# Tuning an antibody against UPF0147 protein Ferp_1430

The starting design is an antibody Fv that sits against helices and neighbouring loops of its target, the archaeal UPF0147 protein Ferp_1430.

Target sequence: MNEALKNALDILNKIIHDDSVPRNVRRVASEIKEELSSGENIAVKAATAISTLEELSADPNLPMHVRTMIWNLTSQLERLAVE

Starting design: VH: QVQLQESGPGLVKPSETLSLTCTVSGGSISSRNYYWGWIRQPPGKGLEWIGSIHSSGPTDYNPSLKSRVTISVDTSKNQFSLKMNSMTAADTAVYYCAREHEKPLGPGGSQSYLDVDYWGQGTLVTVSS VL: QSALTQPPSVSGAPGQRVAISCTGSSANIGAGRYVHWYQQLPRTAPKLLIYGNNNRPSGVPDRFSGSQSGTSASLVITGLQPEDEADYFCQSDDAYSSAYVFGTGTKVTVL

The two are predicted to dock like this:
Amino acid sequence: MNEALKNALDILNKIIHDDSVPRNVRRVASEIKEELSSGENIAVKAATAISTLEELSADPNLPMHVRTMIWNLTSQLERLAVE
Amino acid sequence: QVQLQESGPGLVKPSETLSLTCTVSGGSISSRNYYWGWIRQPPGKGLEWIGSIHSSGPTDYNPSLKSRVTISVDTSKNQFSLKMNSMTAADTAVYYCAREHEKPLGPGGSQSYLDVDYWGQGTLVTVSS
Amino acid sequence: QSALTQPPSVSGAPGQRVAISCTGSSANIGAGRYVHWYQQLPRTAPKLLIYGNNNRPSGVPDRFSGSQSGTSASLVITGLQPEDEADYFCQSDDAYSSAYVFGTGTKVTVL
């Protein structure tokens, strides 16, 4: 398994199971995890996920700890999108 | 258009497990903007949220019930289900399945809220020896 | 986690205006969470009446209106009609969790 993919899935699982994360962010994380777990078109799916996460990150009301988790996730997804 | 129908036993013995299924017709349980919930109403009393699930997996439960409740989804059958363990007489109620419409809260949509836009007709579950 | 507080009952004559209060706390309505309202006719399932404080779904008459201020919300029925006799419930969610709660319910009686 690609190391960046493994790291992205780990961060996604952490987000999904963190009750302090807003409901819709947990839903988006779960959808991204499902897409990346298919094993197909990973680079395209990673690029799409980055776009969605950037929209969420633009919201000034996003809790700071969630913003940090999204930045870490985006870093891993950027590595997948170029591979 | 969308219809929700509860099914399951109307009588449960004390300490046993309630198992209910909700069949969704006229729409897909996998629609992105909807959560699927269970709500109950003891006879002559108010409404109590039990829990909600999204077809992608995330699930939330009423904290007072969380230890004995499991909600699951079966997308192939367009159904979602409730299991509630250790039933007592206090759990006698009409049980509703529900479609919950997720809407964004604030700019950017980093938070959301749920309203219940469709309700099943309800099924009475009596807990009795 | 506490239910939102509503008066147990209100009444009015046909054509009159009635208002139903929904009192929450800093954990829900007071934190900017939206309030929704449901109408439950006798022996039927509830039906969405107002969402997002003041929006009416298609098919709900404009004599129903909602508002929110501070830790409270209000449902107003103008031009009260016999078919408005029902139980009414508010709903809001907890700003600190993904849980939502209903109000205690208000029976509207048309005199």
């Amino acid at each position: 398994m690609n190391e960046a993919l493994k790291n992205a899935l780990d961060i996604l699982n952490k987000i999904i199971h963190d009750d302090s994360v807003p409901r819709n962010v947990r839903r988006v994380a779960s959808e991204i995890k499902e897409e990346l777990s298919s094993g197909e078109n990973i680079a395209v799916k990673a690029a799409t996920a980055i776009s969605t996460l950037e929209e969420l990150s633009a919201d000034p009301n996003l809790p700071m700890h969630v913003r940090t988790m999204i930045w870490n996730l985006t870093s891993q997804l950027e590595r997948l999108a170029v591979e | 258009q969308v219809q929700l129908q509860e099914s399951g036993p109307g009588l449960v013995k004390p300490s046993e497990t309630l198992s209910l299924t909700c069949t969704v017709s006229g729409g897909s349980i996998s629609s992105r903007n909807y959560y699927w919930g269970w709500i109950r109403q003891p006879p002559g009393k108010g409404l109590e949220w039990i829990g909600s699930i999204h077809s992608s997996g995330p699930t939330d439960y009423n904290p007072s019930l969380k230890s004995r409740v499991t909600i699951s989804v079966d997308t192939s059958k367009n159904q979602f289900s409730l299991k509630m363990n250790s039933m007592t007489a206090a759990d006698t109620a009409v049980y509703y399945c529900a479609r919950e419409h997720e809407k964004p809260l604030g700019p950017g949509g980093s938070q959301s809220y749920l309203d219940v836009d469709y309700w099943g007709q309800g099924t009475l579950v009596t807990v009795s020896s | 986690q506490s239910a939102l507080t509503q008066p147990p009952s209100v009444s009015g004559a046909p054509g009159q205006r009635v208002a139903i209060s929904c009192t929450g706390s800093s954990a829900n309505i007071g934190a900017g969470r939206y309030v929704h309202w449901y109408q439950q006719l006798p022996r039927t399932a509830p039906k969405l009446l107002i969402y997002g404080n003041n929006n009416r779904p298609s098919g709900v008459p404009d004599r129903f209106s909602g508002s929110q201020s501070g830790t409270s919300a209000s449902l107003v029925i103008t031009g009260l009609q016999p078919e408005d006799e029902a139980d009414y419930f508010c709903q809001s969610d907890d700003a600190y969790s993904s849980a939502y709660v209903f109000g205690t319910g208000t029976k509207v009686t048309v005199l």

Every structure and outcome here is a computed prediction, not a laboratory measurement. Residues are numbered sequentially along each chain, without an antibody numbering scheme.

Target Arg23 lies among heavy-chain Tyr35, Ser112 and Leu114 and light-chain Asp93 and Ser98. Heavy-chain Asp60 and Glu102 form salt bridges with target Arg26 and Arg27, respectively. The long CDR-H3 loop reaches target Asn24 and Asp59, while CDR-H2 meets target Ser30.

## Serine in place of heavy-chain Gln111

In CDR-H3, Gln111 rests against target Pro22. What does a shorter serine do?

Predicted binding is about the same, so glutamine stays. Serine only grazes target Asn24 and Asp59, which suggests the proline contact contributes little.

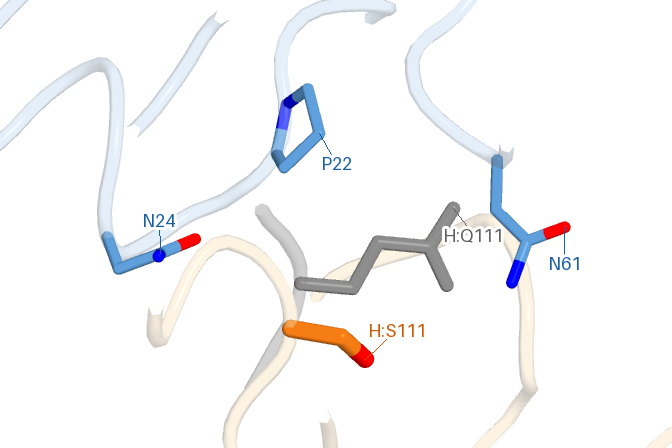
Serine (orange) in place of heavy-chain Gln111 (gray), with target Pro22, Asn24 and Asn61 in blue. These views use one predicted model apiece and draw its polar contacts as dashes; the text follows the consensus of the predictions, so the two can differ.

## Alanine in place of heavy-chain Gly109

The backbone of Gly109 hydrogen-bonds to target Asn24. Does adding a methyl group matter?

The modelled interaction hardly changes, and glycine remains. Alanine makes the same bond, which needs no side chain.

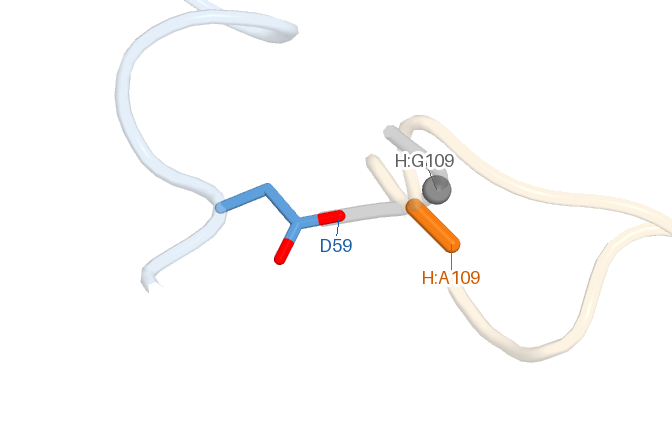
Alanine in place of heavy-chain Gly109, with target Asp59.

## Threonine and aspartate in place of heavy-chain Ser56 and Ser112

Ser56 bonds through its backbone to target Ser30. Ser112 does likewise with target Arg23 and touches target Asn24. How does changing both fare?

It is predicted to bind better and becomes the working design. Thr56 adds another bond to target Ser30 and contacts target Glu34. Asp112 forms a salt bridge with target Arg23, while light-chain Asp93 loses its own. Either mutation could explain the gain.

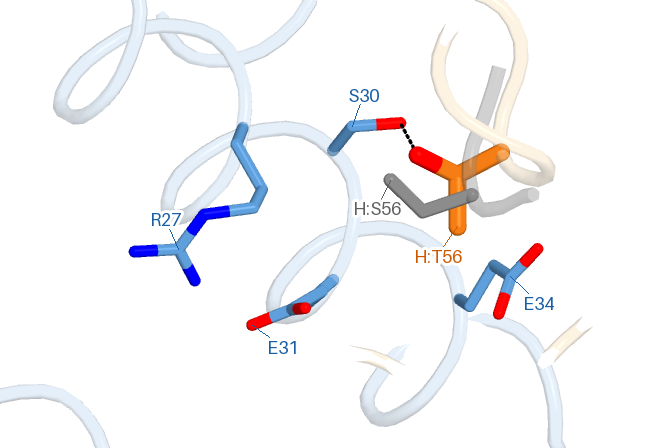
Threonine in place of heavy-chain Ser56, with target Ser30, Glu31 and Glu34.

## Leucine in place of heavy-chain Pro104

Pro104, in CDR-H3, has no lasting contact with the target. What happens with leucine?

This mutation is expected to enhance affinity and is kept. Leucine merely brushes target Asn24 and Arg27, so contacts do not explain the result. Removing proline may let the loop settle differently.

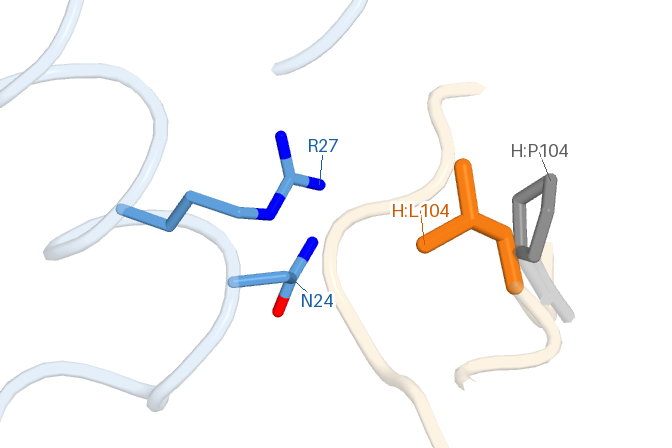
Leucine in place of heavy-chain Pro104, with target Asn24 and Arg27.

## Leucine in place of heavy-chain Tyr35, asparagine in place of light-chain Ser98

Tyr35, in CDR-H1, now lies against target Arg23 and Arg27, hydrogen-bonding to the latter. Ser98 bonds to target Arg23 and Arg26. What follows from replacing both?

The predicted loss is large, and neither is kept. Asn98 bonds to the backbone of target Val21 and Arg23, but Leu35 scarcely reaches the arginines. The pose shifts, and CDR-H3 loses bonds to target Asn24 and Asp59. The missing ring is a plausible cause, though this pair cannot isolate it.

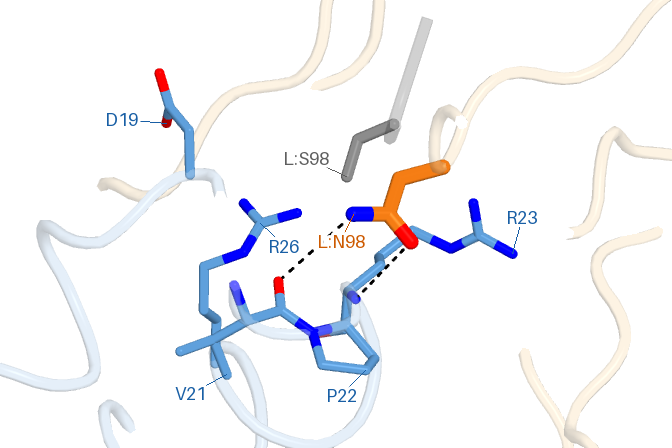
Asparagine in place of light-chain Ser98, with target Val21, Pro22, Arg23 and Arg26.

## Serine and tyrosine in place of heavy-chain Tyr35 and Gly108

Tyr35 supports target Arg23 and Arg27, while Gly108 skims target Glu55, Leu56 and Asp59. What if one site loses a ring and the other gains one?

The design is predicted to bind far worse and is dropped. Its placement is too uncertain to read contacts from, so lost packing and a crowded loop are only possibilities.

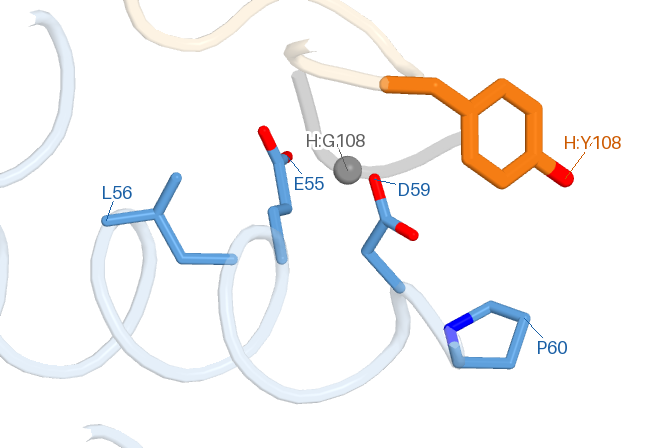
Tyrosine in place of heavy-chain Gly108, overlaid on the earlier pose, with target Glu55, Leu56 and Asp59.

## Histidine in place of heavy-chain Tyr113

Tyr113 makes only glancing contact with target Arg23. How does a smaller, more polar ring compare?

The modelled interaction gets weaker, so tyrosine stays. Histidine touches the arginine just as lightly, but heavy-chain Pro107 loses contact with target Asp59, hinting at an indirect effect on loop shape.

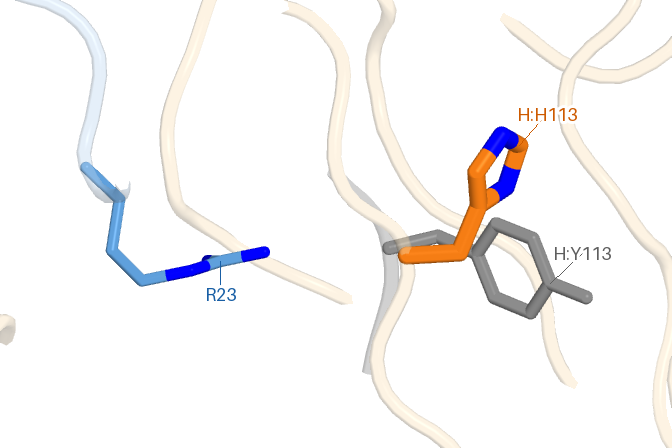
Histidine in place of heavy-chain Tyr113, with target Arg23.

## Proline in place of heavy-chain Leu114

Leu114 presses against target Arg23. What does proline do here?

It is expected to reduce affinity sharply and is discarded. No reliable pose emerges. Proline may both remove the packing and distort the CDR-H3 backbone.

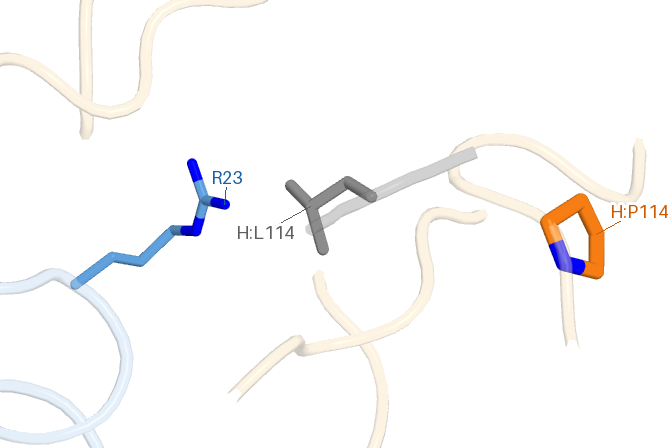
Proline in place of heavy-chain Leu114, overlaid on the earlier pose, with target Arg23.

## Glutamate in place of heavy-chain Asp60

Asp60, in CDR-H2, pairs with target Arg26. Does the length of the acid matter?

Glutamate brings a predicted loss, so aspartate remains. The salt bridge survives and contact with target Arg23 appears, but hydrogen bonds vanish between heavy-chain Tyr35 and target Arg27 and between light-chain Ser98 and target Arg26. The extra length probably disturbs these neighbours.

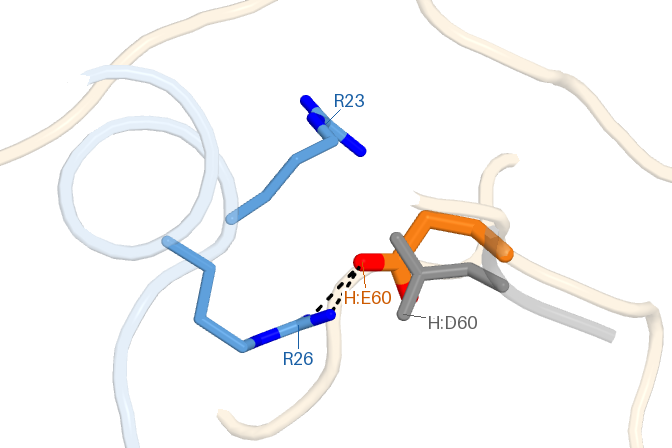
Glutamate in place of heavy-chain Asp60, with target Arg23 and Arg26.

## Tyrosine and histidine in place of heavy-chain Thr56 and Pro107

Thr56 engages target Ser30 and Glu34, and Pro107 leans on target Asp59 and Pro60. What do aromatic rings bring to these sites?

Predicted affinity stays roughly level, and neither is adopted. Tyr56 meets target Glu31 instead, and His107 meets target Ala58. A backbone bond to target Asn24 passes from heavy-chain Gly109 to Gly108. Gains and losses may cancel.

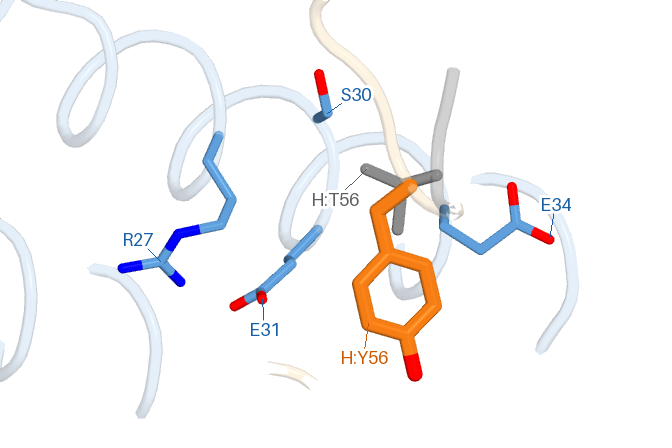
Tyrosine in place of heavy-chain Thr56, with target Ser30, Glu31 and Glu34.

## Leucine in place of heavy-chain Pro58

Pro58, in CDR-H2, sits against target Ser30. How does leucine fare?

The modelled interaction gets stronger, and leucine joins the working design. It lies against target Arg26 and Arg27, whose hydrocarbon stems suit a nonpolar partner. That apparently outweighs losing the bonds from heavy-chain Tyr35 to target Arg27 and from the heavy-chain Thr56 backbone to target Ser30.

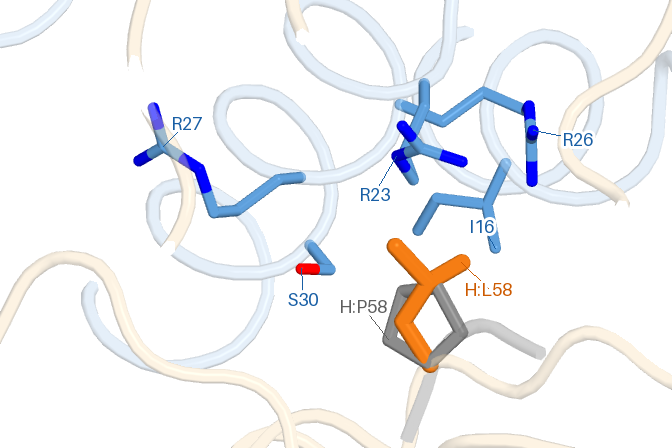
Leucine in place of heavy-chain Pro58, with target Arg26, Arg27 and Ser30.

## Tyrosine and serine in place of heavy-chain Gly106 and Gly109

Gly106 has no regular target partner, while the Gly109 backbone now bonds to target Asn24 and Asp59. What happens when both gain side chains?

The result is a predicted gain, and both carry forward. Tyr106 rests on target Asp59 and hydrogen-bonds to it and to target Asn61. Ser109 retains only the bond to target Asn24. The tyrosine's contacts offer a likely explanation, but the effects are not separated.

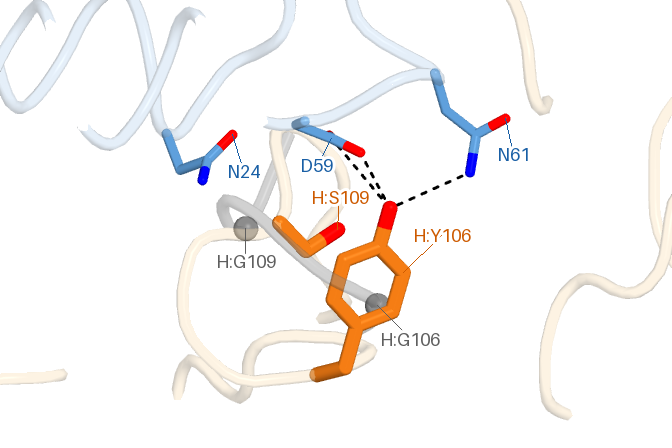
Tyrosine and serine in place of heavy-chain Gly106 and Gly109, with target Asn24, Asp59 and Asn61.

## Arginine and leucine in place of heavy-chain Tyr106 and Ser110

Tyr106 bonds to target Asp59 and Asn61. Ser110 also bonds to that aspartate and touches target Leu62. How do a positive charge and a hydrophobe compare?

This design is far inferior by the score and is set aside. Arg106 finds no stable partner despite the nearby acid. Leu110 contacts target Val25, Leu56 and Asp59 but lacks serine's side-chain bond, and heavy-chain Ser109 releases target Asn24. The thinned hydrogen-bond network probably accounts for the loss.

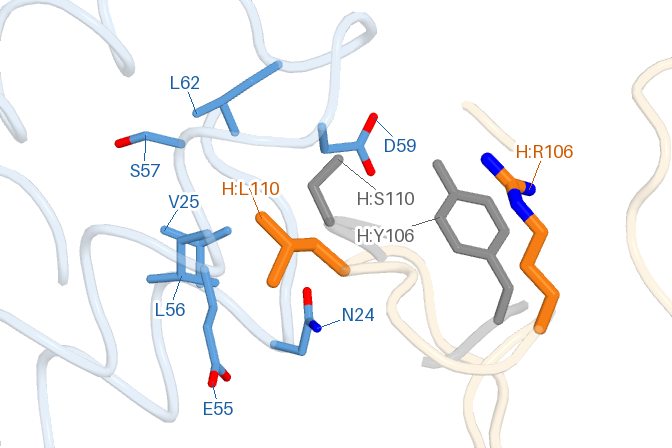
Arginine and leucine in place of heavy-chain Tyr106 and Ser110, with target Asn24, Val25, Leu56 and Asp59.

## Glutamate and serine in place of heavy-chain His54 and Leu58

His54 contacts target Arg27 and Glu31, and Leu58 covers target Arg26 and Arg27. What does a more polar CDR-H2 do?

It is predicted to bind much worse, so both mutations are dropped. Glu54 touches target Arg27 without a salt bridge, and Ser58 trades packing for a hydrogen bond to target Arg26. Heavy-chain Tyr35 and Thr56 also lose contacts. Reduced packing and repulsion from target Glu31 may both contribute.

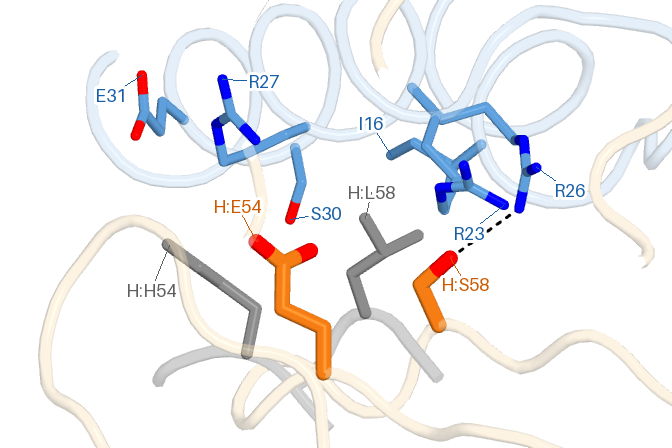
Glutamate and serine in place of heavy-chain His54 and Leu58, with target Arg26, Arg27 and Glu31.

## Asparagine in place of heavy-chain Tyr35

Tyr35 still spans target Arg23 and Arg27. What is the effect of a small amide?

The modelled interaction gets much weaker, and tyrosine stays. Asparagine hardly reaches target Arg23, and heavy-chain Thr56 loses its hold on target Ser30 and Glu31. Although heavy-chain Asp60 gains a salt bridge to target Arg23, this lone mutation suggests the broad ring matters more.

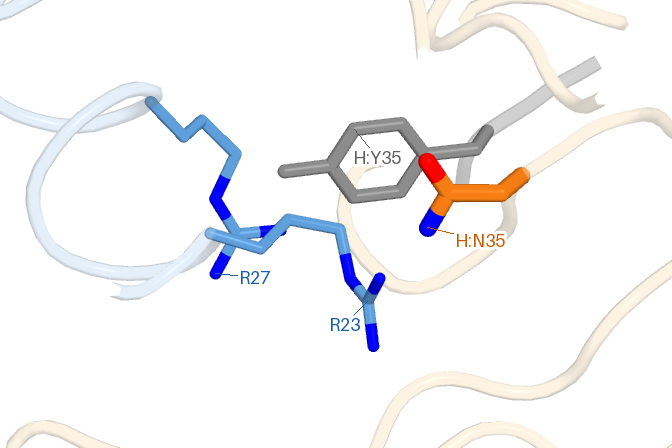
Asparagine in place of heavy-chain Tyr35, with target Arg23 and Arg27.

## Tyrosine and serine in place of heavy-chain Ser110 and Asp112

Ser110 engages target Asp59 and Leu62, while Asp112 pairs with target Arg23. What comes of adding a ring and removing the charge?

Expected affinity is little changed, and the working design stands. Tyr110 spreads over target Pro22, Asp59, Asn61, Leu62 and Pro63, while Ser112 exchanges the salt bridge for a backbone bond. Wider packing may offset the lost charge pair.

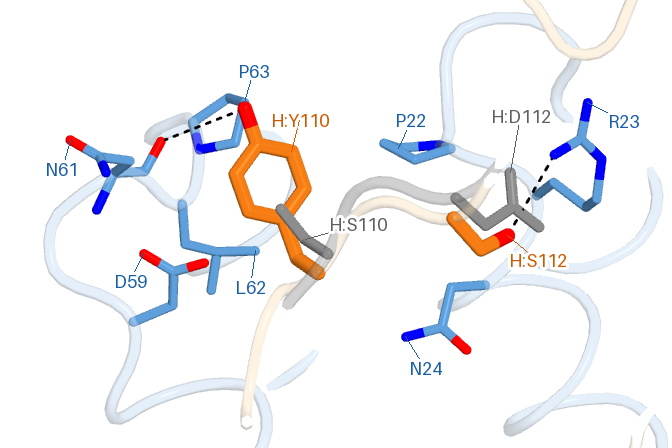
Tyrosine and serine in place of heavy-chain Ser110 and Asp112, with target Pro22, Arg23, Asp59 and Asn61.

## Glutamate in place of light-chain Ser98

In CDR-L3, the Ser98 backbone bonds to target Arg23. How does an acid fare there?

Predicted binding holds about steady, so serine remains. Glutamate adds a salt bridge to target Arg26 and packs against target Pro22 and Arg23. These contacts leave the lack of gain unexplained.

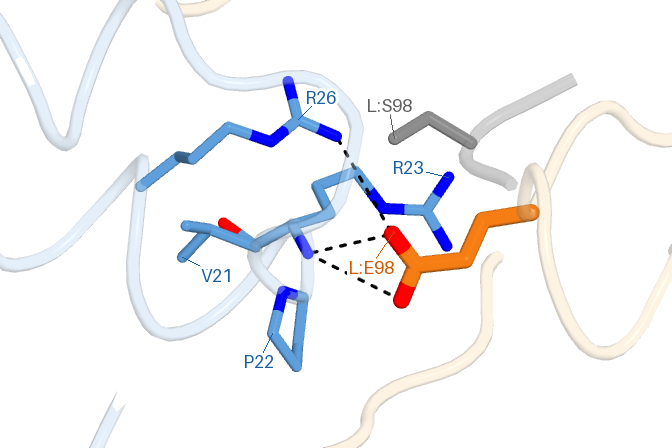
Glutamate in place of light-chain Ser98, with target Pro22, Arg23 and Arg26.

## Phenylalanine and tyrosine in place of heavy-chain Tyr35 and His54

Tyr35 lies against target Arg23 and Arg27, and His54 against target Arg27 and Glu31. What happens when both rings change?

The pair is expected to enhance affinity and is kept. Phe35 preserves the packing without a hydroxyl, and Tyr54 keeps histidine's contacts while adding a hydrogen bond to target Glu31. That bond may help, although neither mutation is tested alone.

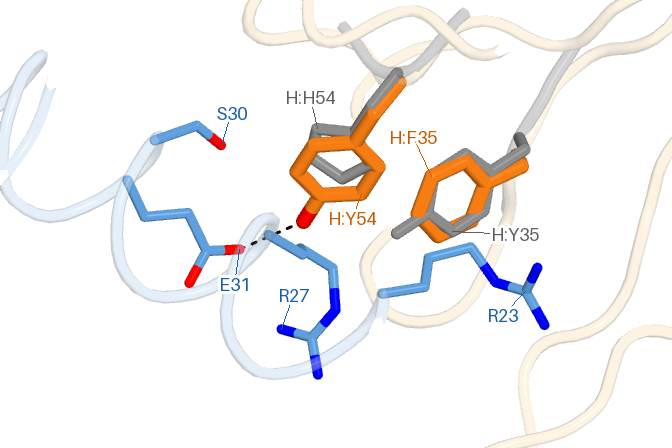
Phenylalanine and tyrosine in place of heavy-chain Tyr35 and His54, with target Arg23, Arg27 and Glu31.

## The resulting design

This last working design is the best overall and is predicted to bind far better than the start. Its mutations are heavy-chain Phe35, Tyr54, Thr56, Leu58, Leu104, Tyr106, Ser109 and Asp112, and its interface is modelled with confidence.

Final design: VH: QVQLQESGPGLVKPSETLSLTCTVSGGSISSRNYFWGWIRQPPGKGLEWIGSIYSTGLTDYNPSLKSRVTISVDTSKNQFSLKMNSMTAADTAVYYCAREHEKLLYPGSSQDYLDVDYWGQGTLVTVSS VL: QSALTQPPSVSGAPGQRVAISCTGSSANIGAGRYVHWYQQLPRTAPKLLIYGNNNRPSGVPDRFSGSQSGTSASLVITGLQPEDEADYFCQSDDAYSSAYVFGTGTKVTVL

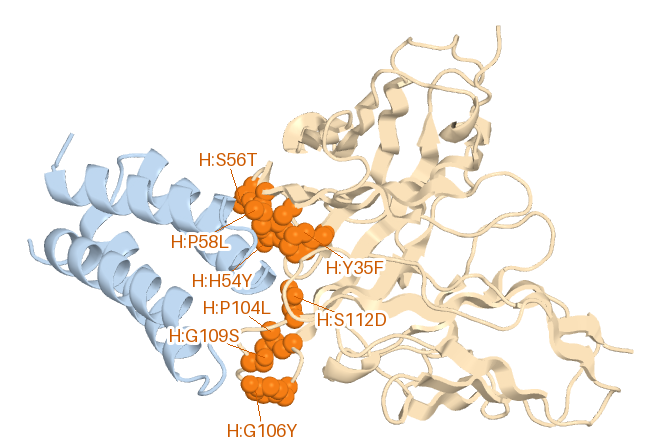
The final complex, with the target pale blue, the binder pale orange and side chains that differ from the start as orange spheres.

## What this target wants from a binder

The predictions favor surrounding target Arg23, Arg26 and Arg27 with both nonpolar surface and well-placed acids. That means aromatic rings at heavy-chain positions 35 and 54, leucines at 58 and 114, and a short aspartate at 60. Heavy-chain Glu102 and Asp112 supply further salt bridges, though the latter can be lost without apparent cost when Tyr110 is present.

Around target Asp59 and Asn61, they favor hydroxyl-bearing side chains such as heavy-chain Tyr106 and Ser110. Heavy-chain Thr56 and Tyr54 play a similar role at target Ser30 and Glu31. Heavy-chain Leu104 and Tyr113 are preferred despite little direct contact.

The predictions argue against removing the ring at heavy-chain position 35, putting proline at 114 or lengthening Asp60. They also disfavor heavy-chain Glu54 with Ser58, and Arg106 with Leu110. A complementary charge alone does not ensure a predicted gain, and the favored designs combine polar contacts with packing against the target's arginines.